Designing a minibinder for a Fulvivirga DjlA N-terminal domain protein

How does a small helical protein cover a surface where oily side chains lie among charged ones? It has to bury nonpolar groups without crowding them, while leaving charges and exposed backbone with either water or a partner. That is the problem posed by this site on the co-chaperone DjlA N-terminal domain-containing protein from Fulvivirga. All structures here are computed, and each mutation's effect is inferred from the predicted interface, not measured.

Target sequence: MALSHEEKLSHLLDLMNLAKADEQISKIETIYILKVAERLGIDQLELARLEALGIEKRSIPKAEHHIIPLFHRSLILMGIDTRINDEEIGFCKNLGLQMGLNLYAINDIIQLALNGYEFMDPQQINDIFKKYYN

Starting binder: MESQFLKLAKEALEEIARKFKDIFKKLGIDDPLDIDDEDQLVKVLKELKEKLKSSGSGGSFGGFSDEIIQLIKLLKAILLI

Here is the predicted structure of the unmutated complex.
């Protein structure tokens, strides 16, 4: 039901790498990632170790209902700055694909994120994935 | 043992606390970045929107206006975690 410790660390490392995709991580992105870590129960010492050492084996949950929130946070991080670039788009799309999400749903979600002024909520994200279950 | 990530995060948190201290004090909020109460969030966003309107009166864009917009985005993002 809940994410494993290794799945949480893998997610946080993915967010750090997304934030660095084109340049140095921004101050706003560091705060967001820190707050995600707090909500996942990963303390600052462990977060610092993750930054320094990485993770040897990446761990991705199998259930789509655990994967979608991970992808959603990636989308939010991509759009938290005023500037979204092709490297961030590509990185976020690749994360969704690596986690096994539907390519057409990923593309729809990214197009909406690029055109919207507001972050999508969990209901909007889930509704897009539902379009492709058949 | 200070990581580059945590150093940047700490500096950013201190800067936000300083620059928006009056809003937090007015609303009686110790740490607005730990908001998980939608009523408090609405109040903070309302104050940030008012501050944005007053800071934008001299032009379409200013440095402090960008910081207000970024904080609004950050608070909305944190609510969605």
């Amino acid at each position: 039901m809940a994410l494993s410790h290794e799945e949480k660390l893998s997610h946080l490392l993915d967010l750090m790498n997304l934030a660095k995709a084109d340049e140095q991580i921004s101050k706003i992105e560091t705060i967001y990632i820190l707050k995600v870590a707090e909500r996942l129960g990963i303390d600052q010492l462990e977060l610092a170790r993750l930054e320094a050492l990485g993770i040897e084996k990446r761990s991705i949950p199998k259930a789509e209902h655990h994967i979608i929130p991970l992808f959603h946070r990636s989308l939010i991080l991509m759009g938290i700055d005023t500037r979204i670039n092709d490297e961030e788009i590509g990185f976020c799309k690749n994360l969704g694909l690596q986690m096994g999400l539907n390519l057409y749903a990923i593309n729809d979600i990214i197009q909406l994120a690029l055109n919207g002024y507001e972050f999508m909520d969990p209901q909007q994200i889930n509704d897009i994935f539902k379009k492709y279950y058949n | 043992m200070e990581s580059q990530f945590l150093k940047l995060a700490k500096e950013a948190l201190e800067e936000i606390a300083r620059k928006f201290k009056d809003i937090f004090k007015k609303l009686g909020i110790d740490d607005p970045l730990d908001i998980d109460d939608e009523d408090q969030l609405v109040k903070v966003l309302k104050e940030l929107k008012e501050k944005l309107k007053s800071s934008g009166s001299g032009g379409s864009f200013g440095g402090f206006s960008d910081e207000i917009i970024q904080l609004i985005k950050l608070l909305k993002a944190i609510l969605l975690i």

At the start, the binder's first helix lays F5 among target M16, I25, T30, I33, L47 and E51. Its third helix runs past target I28, Y32, I80 and F119. Each round mutates the reference, meaning the best design so far, and is judged against it. Mutations always refer to the binder, and target residues are marked as such.

1. What does F5I/A9V do to the starting design? Prediction: it comes out far behind. Of the target residues that surround the F5 ring, isoleucine reaches only M16 and E51. V9 keeps target T30 and adds target L34, but binder L13 leaves target I31. Lost ring packing and extra bulk at position 9 are both plausible causes.

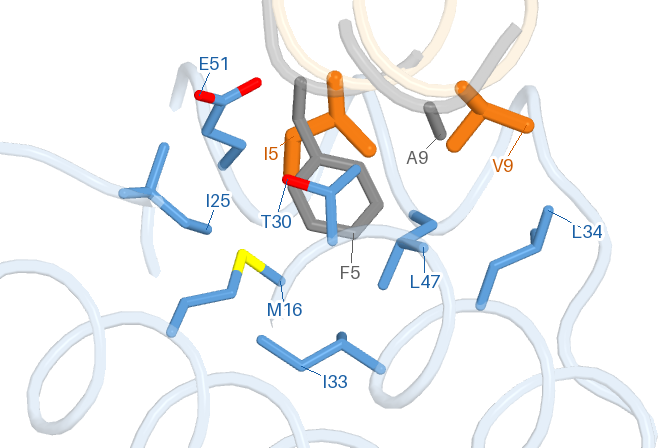
F5I/A9V, with old side chains in gray, new ones in orange and target residues, including M16, T30, L34 and E51, in blue. Throughout, dashed lines are the polar contacts of just the one model drawn; the text follows the consensus of the predictions, so the two can differ.

2. How does the binder respond to L6A/I78A? Prediction: the modelled interaction is about unchanged. A6 only grazes target Q44, where leucine rests against it, and A78 gives up target K35. New packing elsewhere, including binder L8 against target I25, may compensate. The starting design remains the reference.

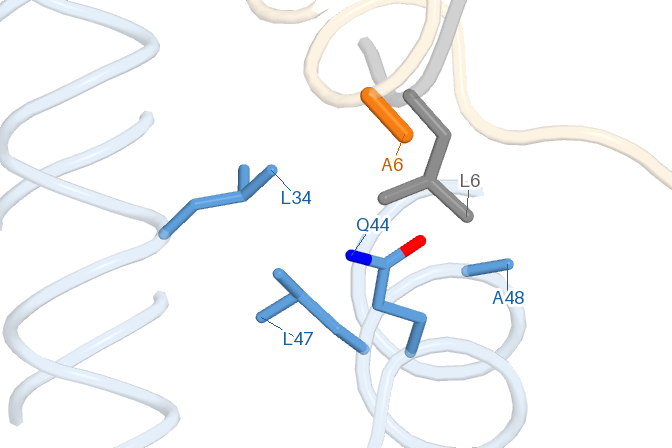
L6A beside target L34, Q44, L47 and A48.

3. What follows from the polar pair F5N/A9T? Prediction: the modelled interaction gets much weaker. Neither new residue holds a lasting contact, whereas F5 fills a largely nonpolar patch and A9 touches target T30. The binder also shifts position. Polar groups are costly to strip of water, which probably makes them a poor match here.

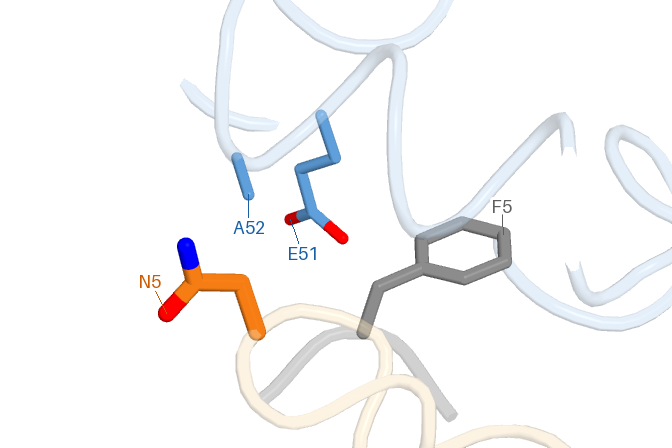
F5N near target E51 and A52, with the old binder overlaid on the new pose.

4. Where does Q4F/F5V place the design? Prediction: far behind the reference. Q4 only skims target E51, while F4 lies against target K27 and I31. V5 leaves the patch that F5 occupies and merely brushes target I31 and K35. These different partners suggest that the start of the helix has been reseated.

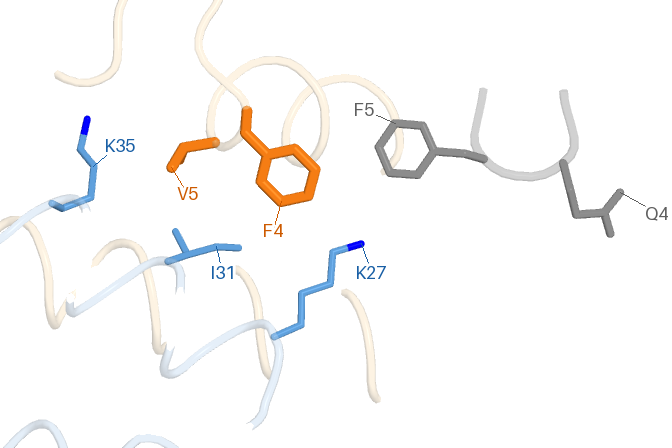
Q4F/F5V with target K27, I31 and K35, the old binder superimposed on the new pose.

5. What is the effect of Q4F/K73R? Prediction: it comes out ahead and becomes the reference. F4 now meets target I25, as does binder L8, and its backbone hydrogen-bonds to target E51. K73 bonds to the backbone of target G79 and D81; arginine instead bonds to that of G79, I80 and Y117, and lies against target I80, T82, Y117 and F119. Its broad guanidinium group plausibly suits a loop with exposed carbonyls, though either mutation could supply the gain.

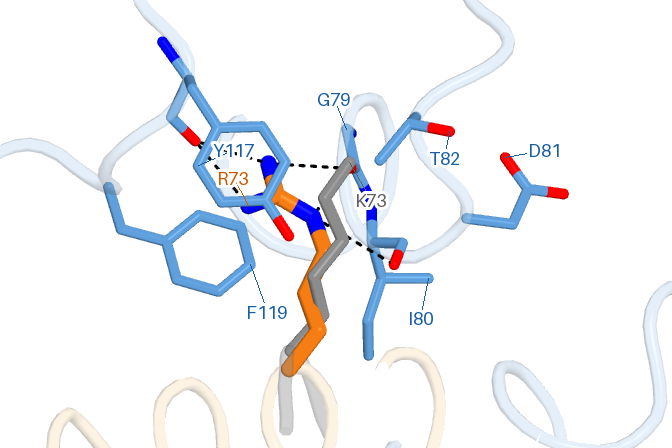
K73R among target G79, I80, D81, T82, Y117 and F119.

6. With F4 and R73 in place, how does F5Y/R73I fare? Prediction: the modelled interaction weakens. Y5 keeps much of the ring packing and bonds to the backbone of target M16, but loses target A19 and K20. I73 still touches target I80 and F119, yet its side chain cannot donate hydrogen bonds, a likely part of the cost.

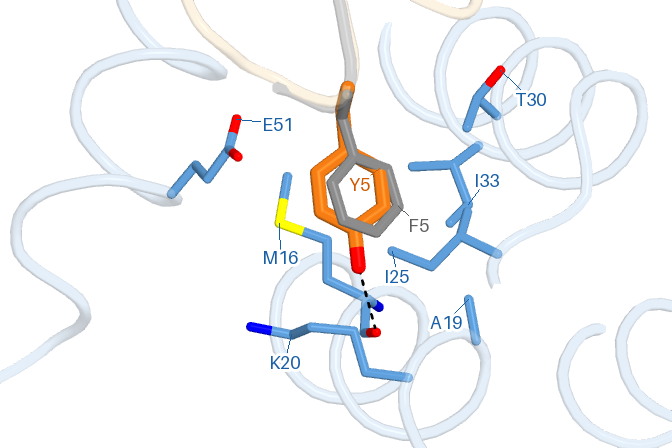
F5Y among target M16, A19, K20, I25, T30, I33 and E51.

7. What happens with D36Q/R73Y? Prediction: the design falls behind. Q36 removes a negative charge near target E38, which should be welcome. Y73, however, retains only target T82 and none of arginine's backbone bonds, and binder K76 loses its salt bridge to target E118. These losses appear to outweigh any relief of repulsion.

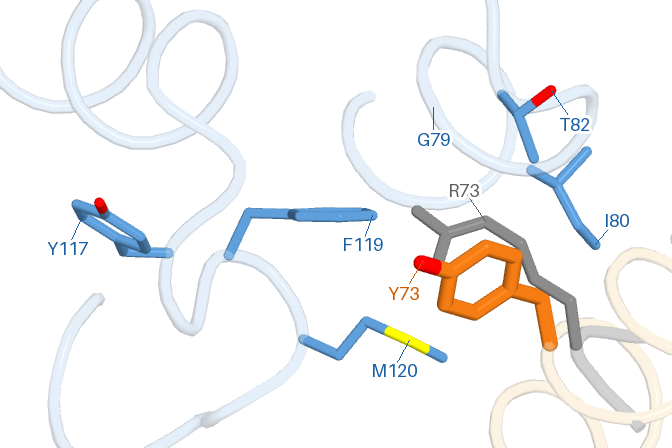
R73Y beside target G79, I80, T82, Y117, F119 and M120.

8. How does F4Y/A77P compare with the reference? Prediction: it trails by a wide margin. Y4 reproduces the contacts of F4. A77 nestles against target Y32, I80 and F119, whereas proline touches target I76 and F119, and binder R73 loses part of its hold. Proline lacks the amide hydrogen that a helix uses, so distortion of the third helix is the likelier cause.

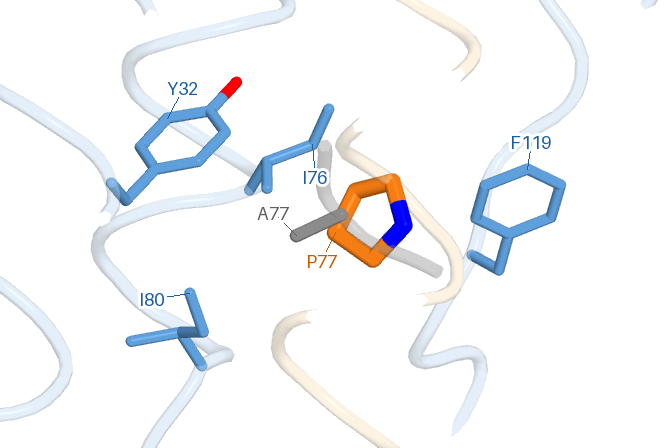
A77P with target Y32, I76, I80 and F119.

9. What comes of A12W/I35D? Prediction: a weaker modelled interaction. W12 adds target I28 to alanine's partners, target K27 and I31. D35 trades a backbone hydrogen bond with target K35 for a salt bridge to target R39, but also sits near the like charge of target E38. That repulsion, or the bulk of tryptophan, may cost more than the new contacts return.

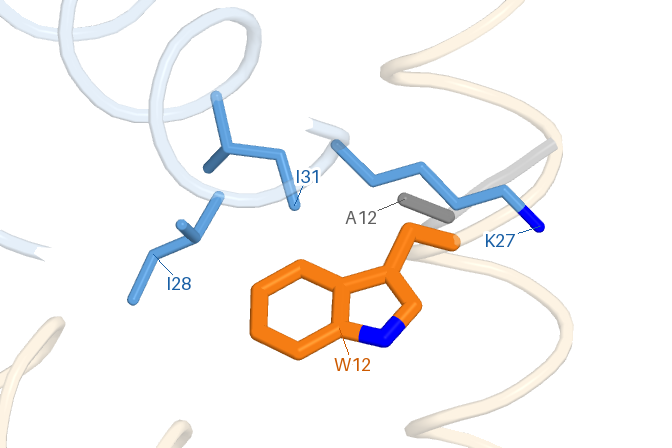
A12W against target K27, I28 and I31.

10. Which way does F5D/A9V move the design? Prediction: it drops far behind. D5 has no stable contact, and binder F4 moves onto target T30, I33 and L47, apparently an inadequate substitute. V9 still touches target T30 but loses alanine's backbone bond to it and its contact with target I31. Burying a carboxylate in a nonpolar patch beside target E51 is probably unfavorable.

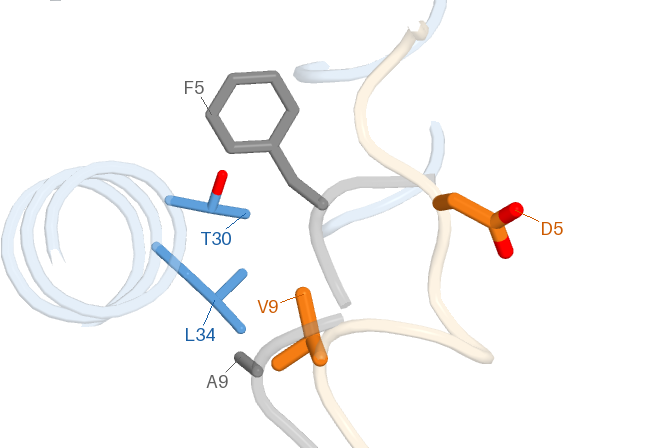
F5D/A9V near target T30 and L34, with the old binder laid over the new pose.

11. What does S3Y/R73K change? Prediction: the modelled interaction gets weaker. Y3 stays against target A48 but lacks serine's hydrogen bond to target E51. K73 keeps only the backbone bond to target G79 and the contact with target F119. This fits a preference for arginine, although the loss at position 3 may contribute.

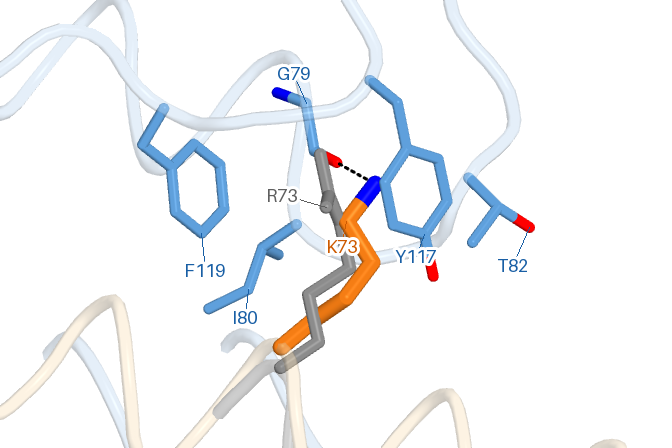
R73K among target G79, I80, T82, Y117 and F119.

12. How does the design take E11P/L74F? Prediction: it comes out far behind. E11 hardly touches target K27, so proline removes little directly, but nearby binder L8 and A9 both lose packing against target T30, suggesting a disturbed first helix. F74 keeps target I28 and I31 while exchanging target Y32 for I80, which may also matter.

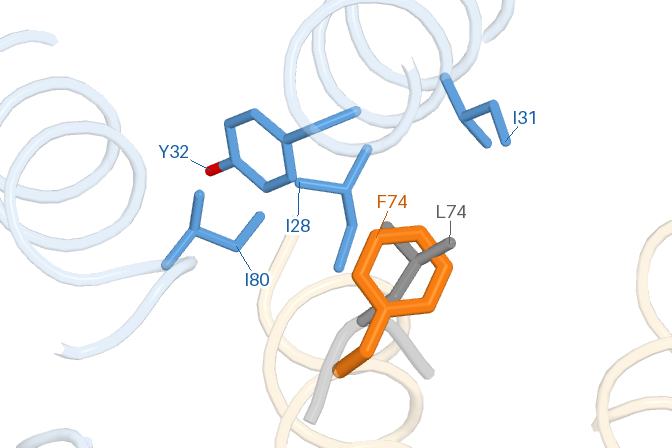
L74F with target I28, I31, Y32 and I80.

13. What results from A12G/I78L? Prediction: the modelled interaction gets stronger, and this design becomes the reference. G12 largely withdraws from target K27 and I31, and L78 touches target K35 as isoleucine does. The gains lie elsewhere: binder A9 reaches target L34, E11 pairs with target K27, and I35 settles against target K35, although binder R73 gives up some contacts. A small reseating of the helices could explain this, but neither mutation is tested alone.

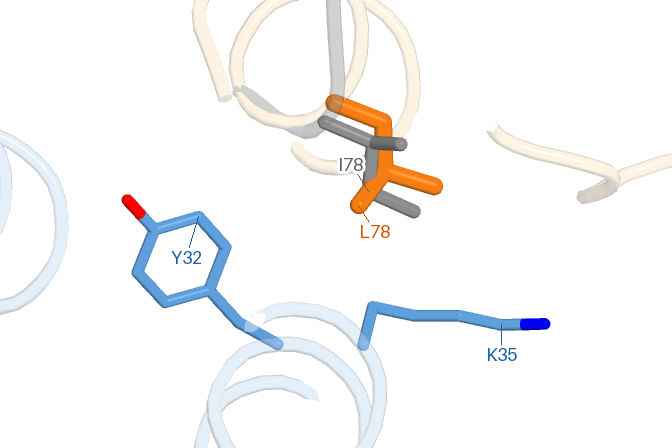
I78L beside target Y32 and K35.

14. With G12 and L78 carried forward, what does F5V/L8G do? Prediction: it finishes about level, and the reference stays. V5 loses target A19, K20 and I25 but holds target M16, T30, I33 and E51. G8 replaces leucine's packing with a backbone bond to target T30. Unlike in round 4, valine stays seated, so the need for a ring seems to depend on the surrounding sequence.

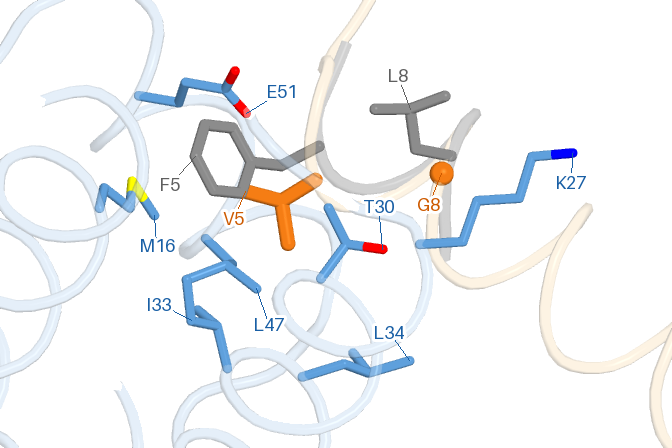
F5V/L8G among target M16, K27, T30, I33 and E51.

15. Where does L6A/D66K leave the design? Prediction: behind the reference. A6 nearly loses target Q44, while position 66 has no persistent contact with either side chain. Binder I35 stops packing against target K35 and R39, and L74 leaves target Y32. Since L6A is tolerated in round 2, the charge reversal may act indirectly, but the contacts do not show how.

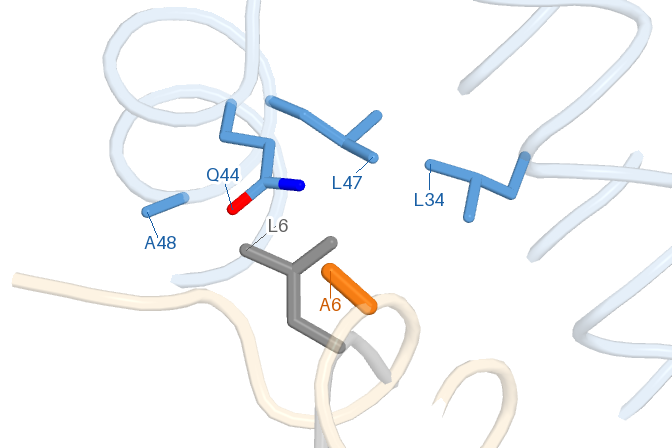
L6A with target L34, Q44, L47 and A48.

16. What about the combination F5V/L6A? Prediction: the modelled interaction holds roughly steady, and neither mutation is kept. V5 again covers less than the ring but stays on target M16, T30, I33 and E51, and adds L47. A6 maintains the contact with target Q44. Leucine's extra length at position 6 appears dispensable here.

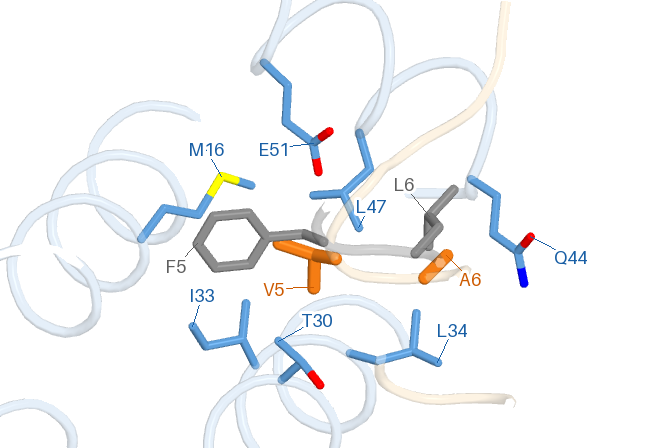
F5V/L6A among target M16, T30, I33, Q44, L47 and E51.

17. How does I16M/L27S turn out? Prediction: it comes out behind. M16 rests on target I31, which isoleucine scarcely reaches, but binder I35 loses its packing against target K35 and R39. Position 27 has no regular target partner before or after. Serine there might loosen the binder's own fold, though the contacts cannot establish that.

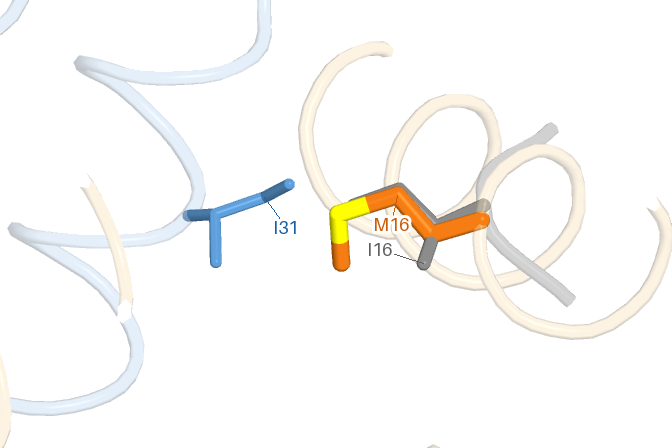
I16M beside target I31.

18. What is the consequence of F4I/F5R? Prediction: a much weaker modelled interaction. I4 loses the hold that F4 has on target I25 and E51. R5 forms a salt bridge with target E51, but abandons target M16, A19 and I33 and brings positive charge near target K20. The ion pair seems a poor exchange for nonpolar burial.

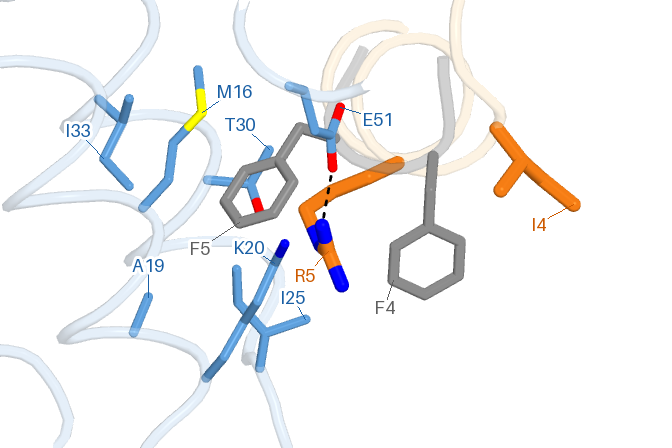
F4I/F5R among target M16, A19, K20, I25, I33 and E51.

19. How does A77I/L78I measure up? Prediction: it lands far behind. I77 keeps target Y32 and I80 but swaps target F119 for I76. I78 stays on target K35 and adds a backbone bond to target R39, yet the contacts gained in round 13 disappear. A branched side chain may be too bulky at position 77, though the reversal at 78 could share the blame.

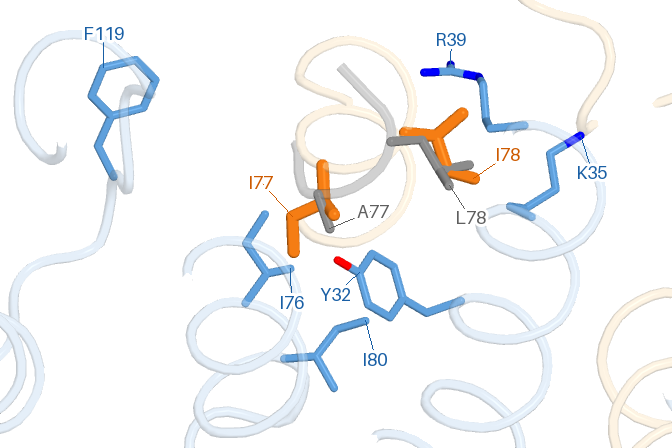
A77I/L78I with target Y32, K35, R39, I76, I80 and F119.

The best design overall is the reference from round 13. It carries Q4F/A12G/K73R/I78L and comes out far ahead of the start in the prediction, with a confidently modelled interface.

Final binder: MESFFLKLAKEGLEEIARKFKDIFKKLGIDDPLDIDDEDQLVKVLKELKEKLKSSGSGGSFGGFSDEIIQLIRLLKALLLI

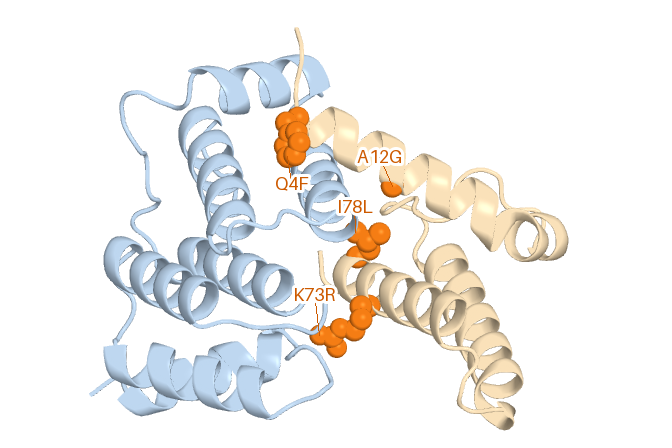
The whole final complex, with the target in pale blue, the binder in pale orange and side chains that differ from the start as orange spheres.

What does this target want from a binder? On the first helix, the predictions favor a nonpolar residue at position 5, seated against target M16, T30 and I33. Phenylalanine covers the most, and valine keeps pace only in the later designs that carry G12, R73 and L78. Around it, the favored design has F4 on target I25, S3 bonded to target E51, small residues at 9 and 12, and E11 and E15 paired with target K27. In the following loop, binder I35 lies along target K35, E38 and R39.

On the third helix, the predictions favor arginine at 73, donating hydrogen bonds to the backbone of target G79 and Y117, and alanine at 77, fitted against target Y32, I80 and F119. Leucines at 74 and 78 supply further packing, and K76 pairs with target E118.

The predictions disfavor designs with a charged or small polar residue at 5, proline within either contacting helix, larger side chains at 9 or 77, or aspartate at 35 beside target E38. Because every round changes a pair of residues, each of these preferences remains an inference.